A binder for this site on NirD, the small subunit of a nitrite reductase from Alteromonadales, has to satisfy several kinds of chemistry at once. An exposed strand edge offers backbone hydrogen bonds, while nearby nonpolar side chains lie among polar and charged groups that are costly to pull away from water. Every statement about binding here is inferred from computed structures, and neither structures nor outcomes were measured.

The target sequence is: MNQQWNKICSTDDLVSNSGVCALIEGRQVAIFQLDQIDNNKIVATSNWDPIGQANVMYRGLLGSTKGTDYIASPLYKQRYNLDNGACIDDPLQSLKIHQVKVEQHEVFVKLAR

The starting minibinder, 63 residues long, is: MKYKIYTLEEGREKIKKTGNEFAAMRVILSETKKVSYIELSEEDVKKQEEIVKQNPELLKRFQ

Predicted complex (target, then binder):
Amino acid sequence: MNQQWNKICSTDDLVSNSGVCALIEGRQVAIFQLDQIDNNKIVATSNWDPIGQANVMYRGLLGSTKGTDYIASPLYKQRYNLDNGACIDDPLQSLKIHQVKVEQHEVFVKLAR
Amino acid sequence: MKYKIYTLEEGREKIKKTGNEFAAMRVILSETKKVSYIELSEEDVKKQEEIVKQNPELLKRFQ
Repeated sequence: MNQQWNKICSTDDLVSNSGVCALIEGRQVAIFQLDQIDNNKIVATSNWDPIGQANVMYRGLLGSTKGTDYIASPLYKQRYNLDNGACIDDPLQSLKIHQVKVEQHEVFVKLAR
Repeated sequence: MKYKIYTLEEGREKIKKTGNEFAAMRVILSETKKVSYIELSEEDVKKQEEIVKQNPELLKRFQ
């Protein structure tokens, strides 16, 4: 498998409880920091909202319900589970989730297929 | 997908000239590891404008 970890930014470049957007291998990727919501967890998703049909996910609202972290679309408020991408509000829809790791304060992303 | 990429100065100028915060979007480019702007499609611009219309607090730029 020829997928690679892409070094994207410092953790200092992330916005607390919000998203930034990166362009990785031609794809828009939203990177969220769940500062106080879930112990500074960092997650990466596609910026494409499959329900809203627009590259807007980085502007969404982060939250947690019943122990599940989610990102809510800024257009129509549907919530995507950040662990697996499944839409809580419409189980037939999902948001693509990418792999993230942090090493020495650097954020790396590996794109999902 | 290929995007038209602007420097920070070019992107800020495009936003200023159009008066539209969404005429260009700040992104981190993995190839350079630097912040740049990309041009948004007309459809993405419309959707970003819809978001701000629904959430006017975004116009105040809490940064």

The binder pairs with the strand edge through the backbones of Ile28 and Ser30, which meet target Cys21 and Leu23. Its second helix, carrying Asp44, Lys47, Gln48 and Ile51, lies against the region around target Asn55, Arg59 and Leu75. Each step mutates the parent sequence, meaning the best design so far, and mutations carry forward only when they improve on it.

We begin with binder Tyr3 to Glu, Leu29 to Phe and Asp44 to Thr, which together are predicted to destabilize the complex severely. In the parent, Tyr3 and Leu29 rest against target Leu23, Tyr3 hydrogen bonds to target Gln28, and Asp44 to target Asn55. The variant cannot be placed reliably on the target, and the blame cannot be divided among its mutations.

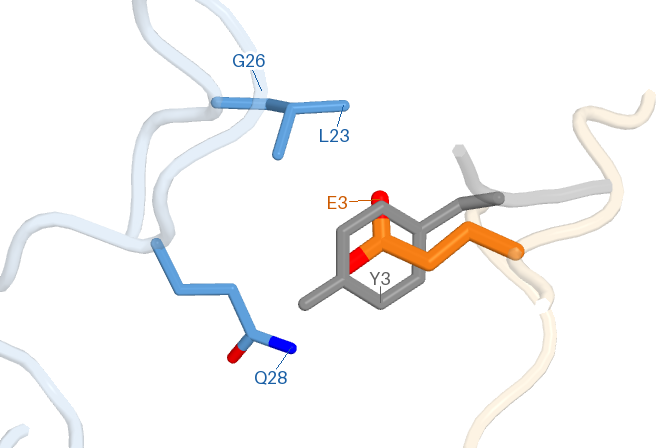
Tyr3 to Glu is overlaid on the parent pose, with the old side chain gray, the new one orange, and target Leu23, Gly26 and Gln28 blue. Only one of the repeated predictions is pictured each time, with dashes for its possible hydrogen bonds; the text goes by what most predictions agree on, which may be fewer bonds.

With Glu21 to Phe and Asp44 to Asn in the binder, predicted affinity is much lower. Glu21 is a loop residue without a lasting target contact, whereas Asp44 bonds to target Asn55. Both mutations remove a negative charge, but no dependable binding arrangement emerges to show which matters.

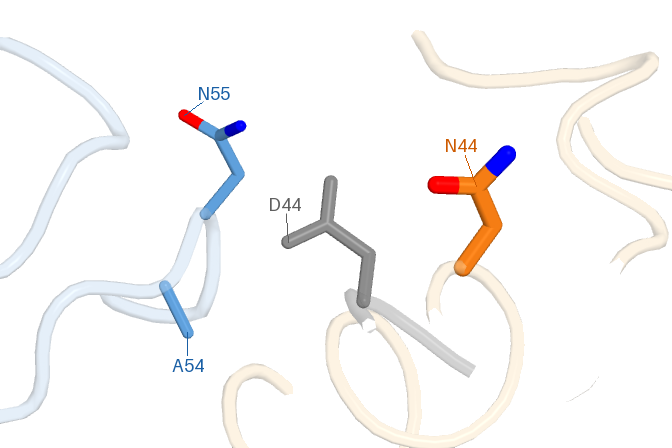
Asp44 to Asn is overlaid on the parent pose beside target Ala54 and Asn55.

Ile38 to Phe, in the binder's second strand, is predicted to weaken binding greatly. The isoleucine only grazes target Leu23 and Gln28, yet its replacement leaves the docking uncertain. Such slight contacts do not explain the result; perhaps the rigid ring crowds the interface or the binder's own fold.

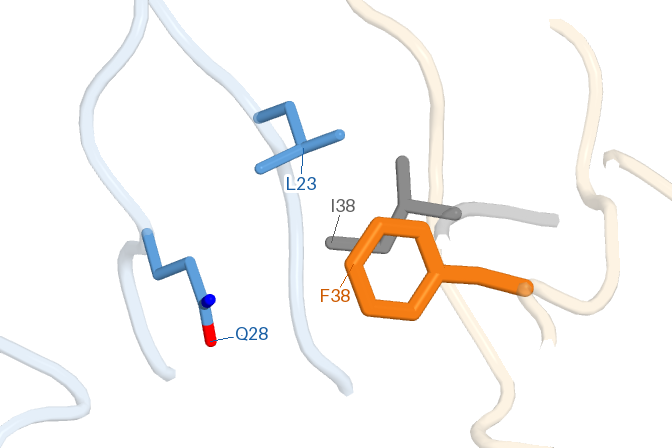
Ile38 to Phe is shown with target Leu23 and Gln28.

Mutating binder loop residue Ser30 to Phe is computed to be unfavorable. The backbone pairing with target Leu23 survives, but the serine's additional hydrogen bond to that backbone disappears. The ring keeps contact with target Ile24 and reaches Asn6, Ile8 and Glu25. Elsewhere, binder Ile28 loses target Ile8, and binder Arg61 gains a bond to target Ser18. Wider contact apparently fails to repay the loss of a well-placed hydroxyl.

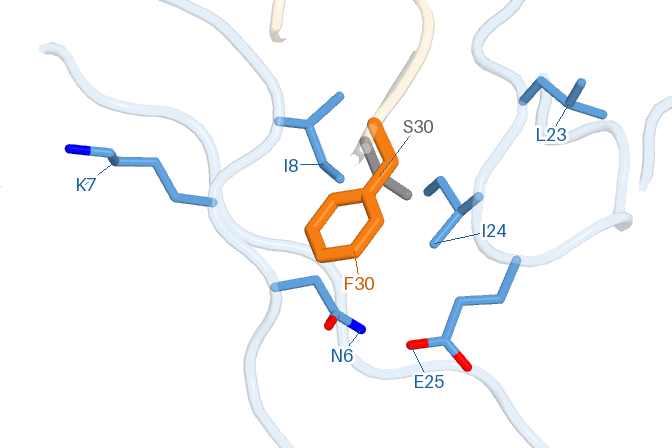
Ser30 to Phe appears among target Asn6, Ile8, Leu23, Ile24 and Glu25.

The next step combines binder Ala24 to Leu, Met25 to Asp and Gln48 to Asn, and the modelled interface improves. Met25, in the first strand, lies against target Cys21 and Tyr58. Asp25 gives up Cys21 but adds a hydrogen bond to Tyr58 and a salt bridge to target Arg59. The shorter Asn48 loses the glutamine's bonds to target Asn55 and Arg59, and position 24 has no persistent contact either way. The new polar pairing may help, although no mutation is isolated. All three enter the parent sequence.

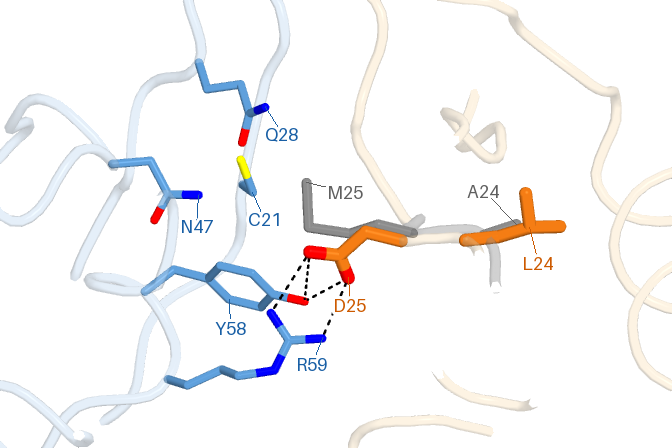
Met25 to Asp and Ala24 to Leu are shown with target Cys21, Tyr58 and Arg59.

Binder Met1 to Ala, Lys47 to Phe and Phe62 to Leu together give a far lower predicted affinity. Position 1 still brushes target Gly26, and position 62, in the third helix, still meets target Arg59. Phe47 keeps the lysine's contacts with target Ala54 and Leu75 but cannot donate its hydrogen bond to the backbone of target Gly52. That loss may contribute, even though binder Asn48 gains a bond to Arg59.

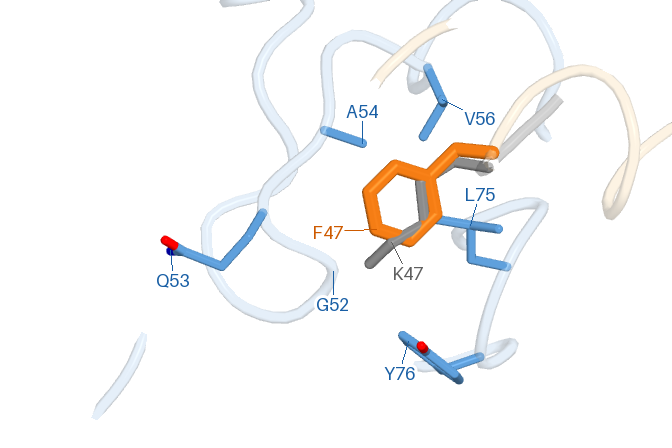
Lys47 to Phe is shown near target Gly52, Ala54, Leu75 and Tyr76.

After binder Asp44 to Pro and Phe62 to Ile, the modelled interface deteriorates sharply. The parent's Asp44 bonds to target Asn55 and its Phe62 leans on target Arg59, while the variant finds no trustworthy placement. Proline lacks a polar side chain and can distort a helix, making it a plausible but unproven cause.

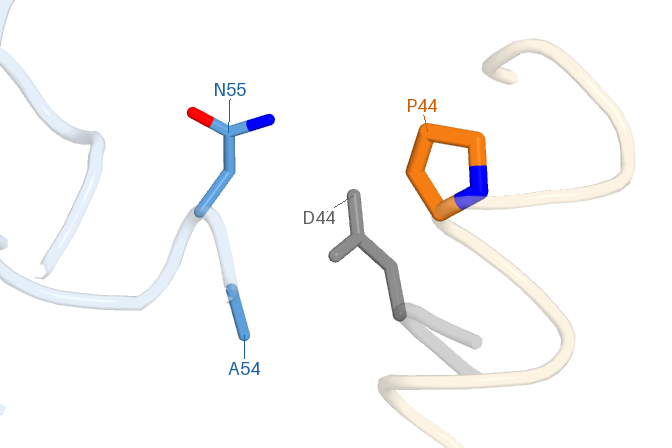
Asp44 to Pro appears beside target Ala54 and Asn55.

The single binder mutation Ile51 to Lys is predicted to destabilize the complex strongly. Ile51 sits in a nonpolar patch formed by target Val56, Pro74 and Leu75. The variant's position is too uncertain to read contacts from, but burying a charged amine in that patch would probably cost hydration with little in return.

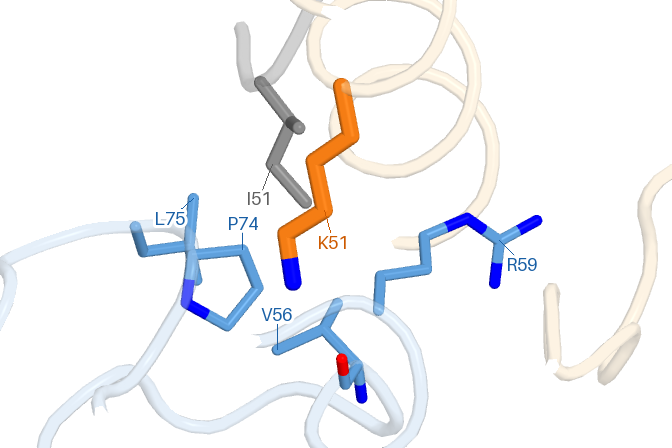
Ile51 to Lys is overlaid on the parent pose with target Val56, Arg59, Pro74 and Leu75.

Pairing Lys47 to Val with Phe62 to Gln in the binder is predicted to weaken binding. Val47 retains contact with target Ala54 and Leu75 without the bond to target Gly52, and Gln62 leaves target Arg59. Binder Asn48 and Ile51 pick up contacts with Arg59, but Asp44 loses part of its hydrogen bonding to target Asn55. Effects can thus spread beyond the mutated positions.

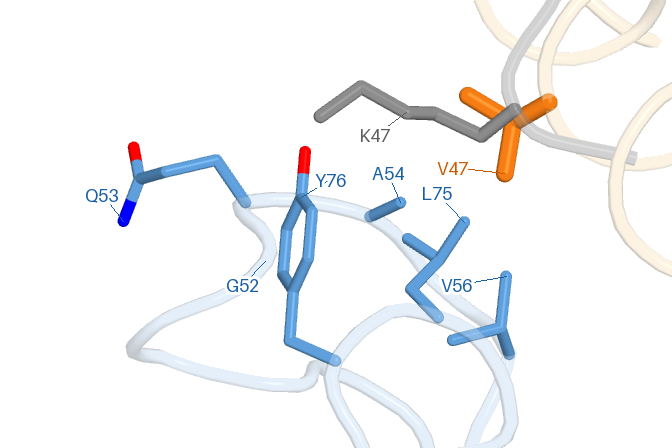
Lys47 to Val is shown near target Gly52, Ala54, Leu75 and Tyr76.

With binder Asp25 to Leu, predicted affinity is higher. The salt bridge to target Arg59 and the hydrogen bond to target Tyr58 give way to nonpolar contact with target Cys21 and Tyr58. Arg59 now engages binder Asn48 and Ile51 and parts from Phe62, while binder Ile38 settles against target Leu23. A salt bridge must repay the cost of dehydrating its charges, and here hydrophobic contact seems the better bargain. Leu25 joins the parent sequence.

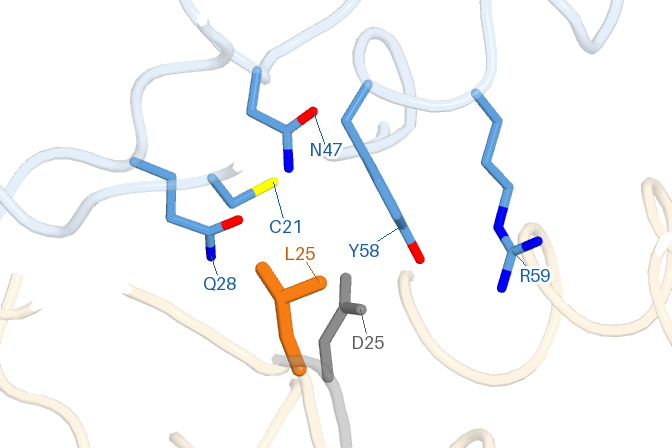
Asp25 to Leu is shown with target Cys21, Tyr58 and Arg59.

A step combining binder Ser30 to Leu and Ile51 to Gln is computed to be highly unfavorable. No reliable complex emerges. Leucine lacks the hydroxyl that bonds to the backbone of target Leu23, and glutamine would bring an amide to the patch around target Val56 and Leu75. Either mismatch could be responsible.

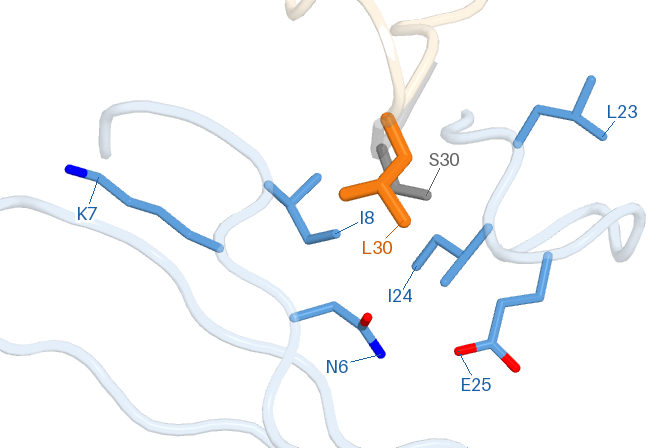
Ser30 to Leu appears among target Asn6, Ile8, Leu23, Ile24 and Glu25.

Ser36 to Gln, in the binder's second strand, lowers predicted affinity. Neither residue holds a lasting contact with the target, so the contacts offer no explanation.

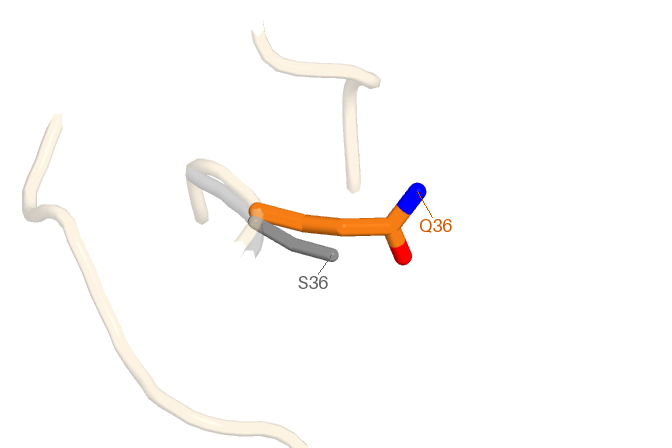
Ser36 to Gln is shown with no target residue near enough to draw.

On the same strand, Lys33 to Tyr is predicted to destabilize the complex. Both side chains lie against target Lys7, and binder Asn48 gains contact with target Arg59. Separating like charges might seem helpful, and these contacts do not reveal why the exchange fares worse.

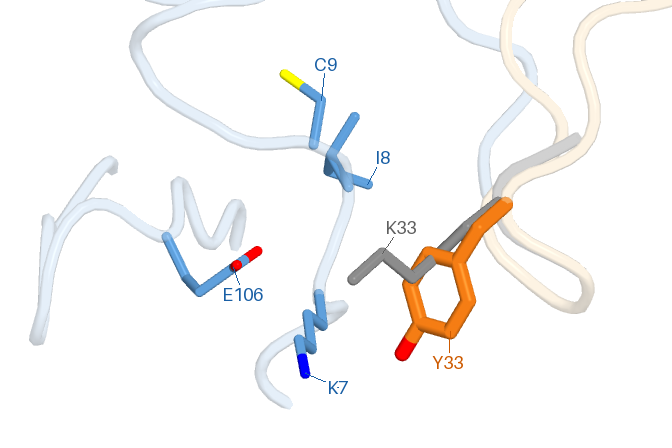
Lys33 to Tyr is shown beside target Lys7, Ile8, Cys9 and Glu106.

When binder Asp44 to Thr is made alone, predicted affinity is much lower. Aspartate hydrogen bonds to both the backbone and the side chain of target Asn55, whereas threonine keeps no consistent contact. Other contacts shift too: binder Ile38 loses target Leu23 and binder Ile51 loses target Arg59. The short, branched threonine probably cannot put an acceptor where Asn55 needs one.

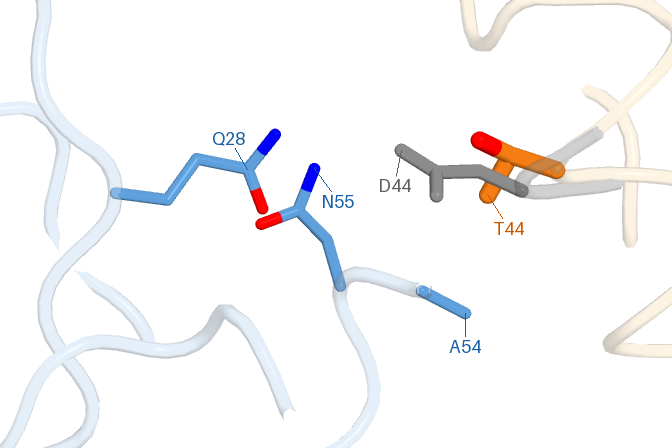
Asp44 to Thr appears with target Gln28, Ala54 and Asn55.

The binder loop mutations Tyr3 to Phe and Ile5 to Ala are predicted to weaken binding substantially. Phe3 still meets target Leu23 but loses the tyrosine's hydrogen bond and contact with target Gln28, which binder Leu25 now touches. This suggests a role for the hydroxyl. Position 5 has no regular target contact, but shrinking it could also disturb the binder's fold.

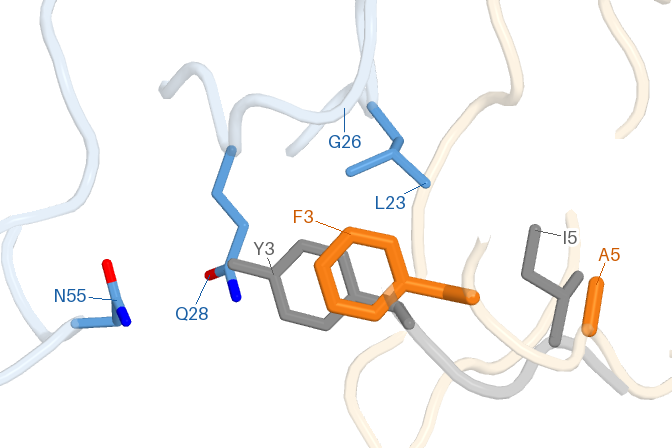
Tyr3 to Phe and Ile5 to Ala are shown with target Leu23, Gly26, Gln28 and Asn55.

With binder Met1 to Leu and Ile28 to Trp, the modelled interface deteriorates. Position 1 still only skims target Gly26. Trp28 preserves the strand pairing and the contacts with target Ile8, Cys9 and Ala22, and extends to target Asp13, but binder Lys33 loses target Lys7. The bulky indole may displace its neighbors, though its effect is not isolated.

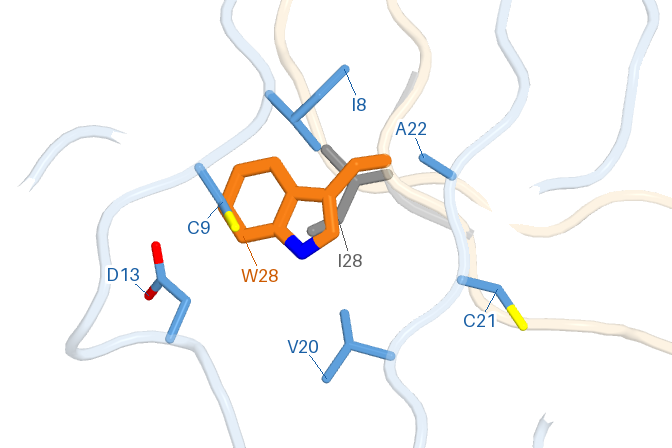
Ile28 to Trp is shown among target Ile8, Cys9, Asp13 and Ala22.

Binder Lys33 to Gln with Asp44 to Asn leaves predicted affinity essentially unchanged. Gln33 stays against target Lys7, adds a bond to its backbone and reaches target Ile8. Asn44 keeps only the bond to the backbone of target Asn55. Gains and losses may cancel, and the earlier result with Glu21 to Phe cannot simply be blamed on Asn44. Neither mutation is kept.

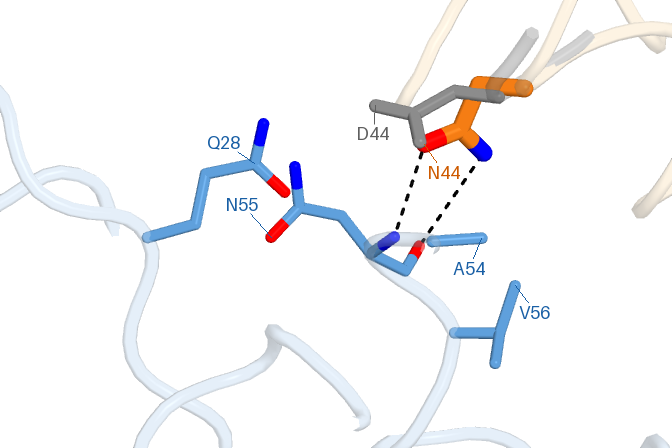
Asp44 to Asn appears with target Gln28, Ala54, Asn55 and Val56.

Ala23 to Pro and Leu40 to Ile, both in binder loops, are predicted to stabilize the complex. Position 23 makes no sustained target contact before or after, and position 40 remains at the fringe of target Gln28. These contacts do not account for the gain, though proline might stiffen the approach to the first strand. Both mutations pass into the parent sequence.

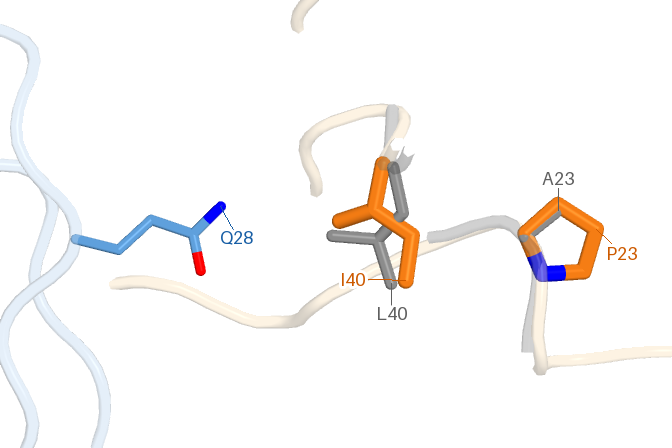
Leu40 to Ile and Ala23 to Pro are shown with target Gln28.

Taken together, binder Val27 to Ala, Glu31 to Gln and Ile51 to Thr are computed to be very unfavorable. In the parent, Val27 covers target Cys21, Ala22 and Leu23, Ile51 meets target Val56, Arg59, Pro74 and Leu75, and Glu31 has no settled target partner. The variant cannot be docked with confidence, plausibly because nonpolar bulk is trimmed from both strand and helix.

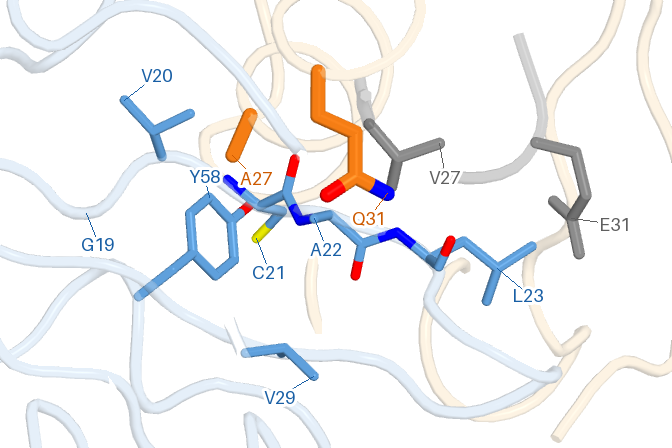
Val27 to Ala and Glu31 to Gln are overlaid on the parent pose with target Cys21, Ala22, Leu23 and Tyr58.

The best design overall differs from the start by Ala23 to Pro, Ala24 to Leu, Met25 to Leu, Leu40 to Ile and Gln48 to Asn. Its predicted affinity is far higher, and its interface is modelled with confidence.

Its sequence is: MKYKIYTLEEGREKIKKTGNEFPLLRVILSETKKVSYIEISEEDVKKNEEIVKQNPELLKRFQ

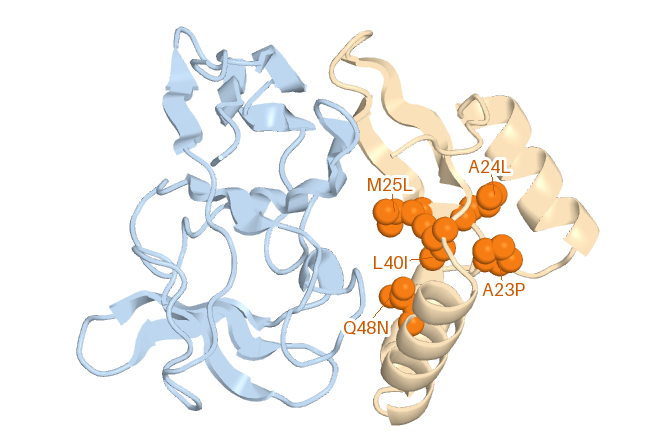
The whole final complex shows the target in pale blue and the binder in pale orange, with side chains that differ from the start as orange spheres.

The predictions favor a binder that pairs its backbone with target Cys21 and Leu23 and lines that strand with moderately sized nonpolar residues: Leu25, Val27, Ile28 and Leu29. At position 25, leucine is preferred even over a salt-bridging aspartate. Beside the strand, the models favor a small hydroxyl residue at position 30 for the backbone of target Leu23, and probably Tyr3 for target Gln28.

On the binder helix, they favor an acceptor at position 44 that reaches target Asn55, with aspartate the best supported, and a hydrophobic Ile51 against target Val56, Pro74 and Leu75. Lys47 seems useful for combining a nonpolar stem with a donor tip, which bonds to target Tyr76 in the final model, while Asn48 bonds to target Arg59. Binder Pro23, Leu24, Ile40 and Asn48 are supported only as parts of combinations.

The predictions argue against lysine at binder position 51, threonine at 44, and aromatic replacements at 30, 33, 38 and possibly 28. A larger side chain that touches more of this target does not by that fact raise predicted affinity.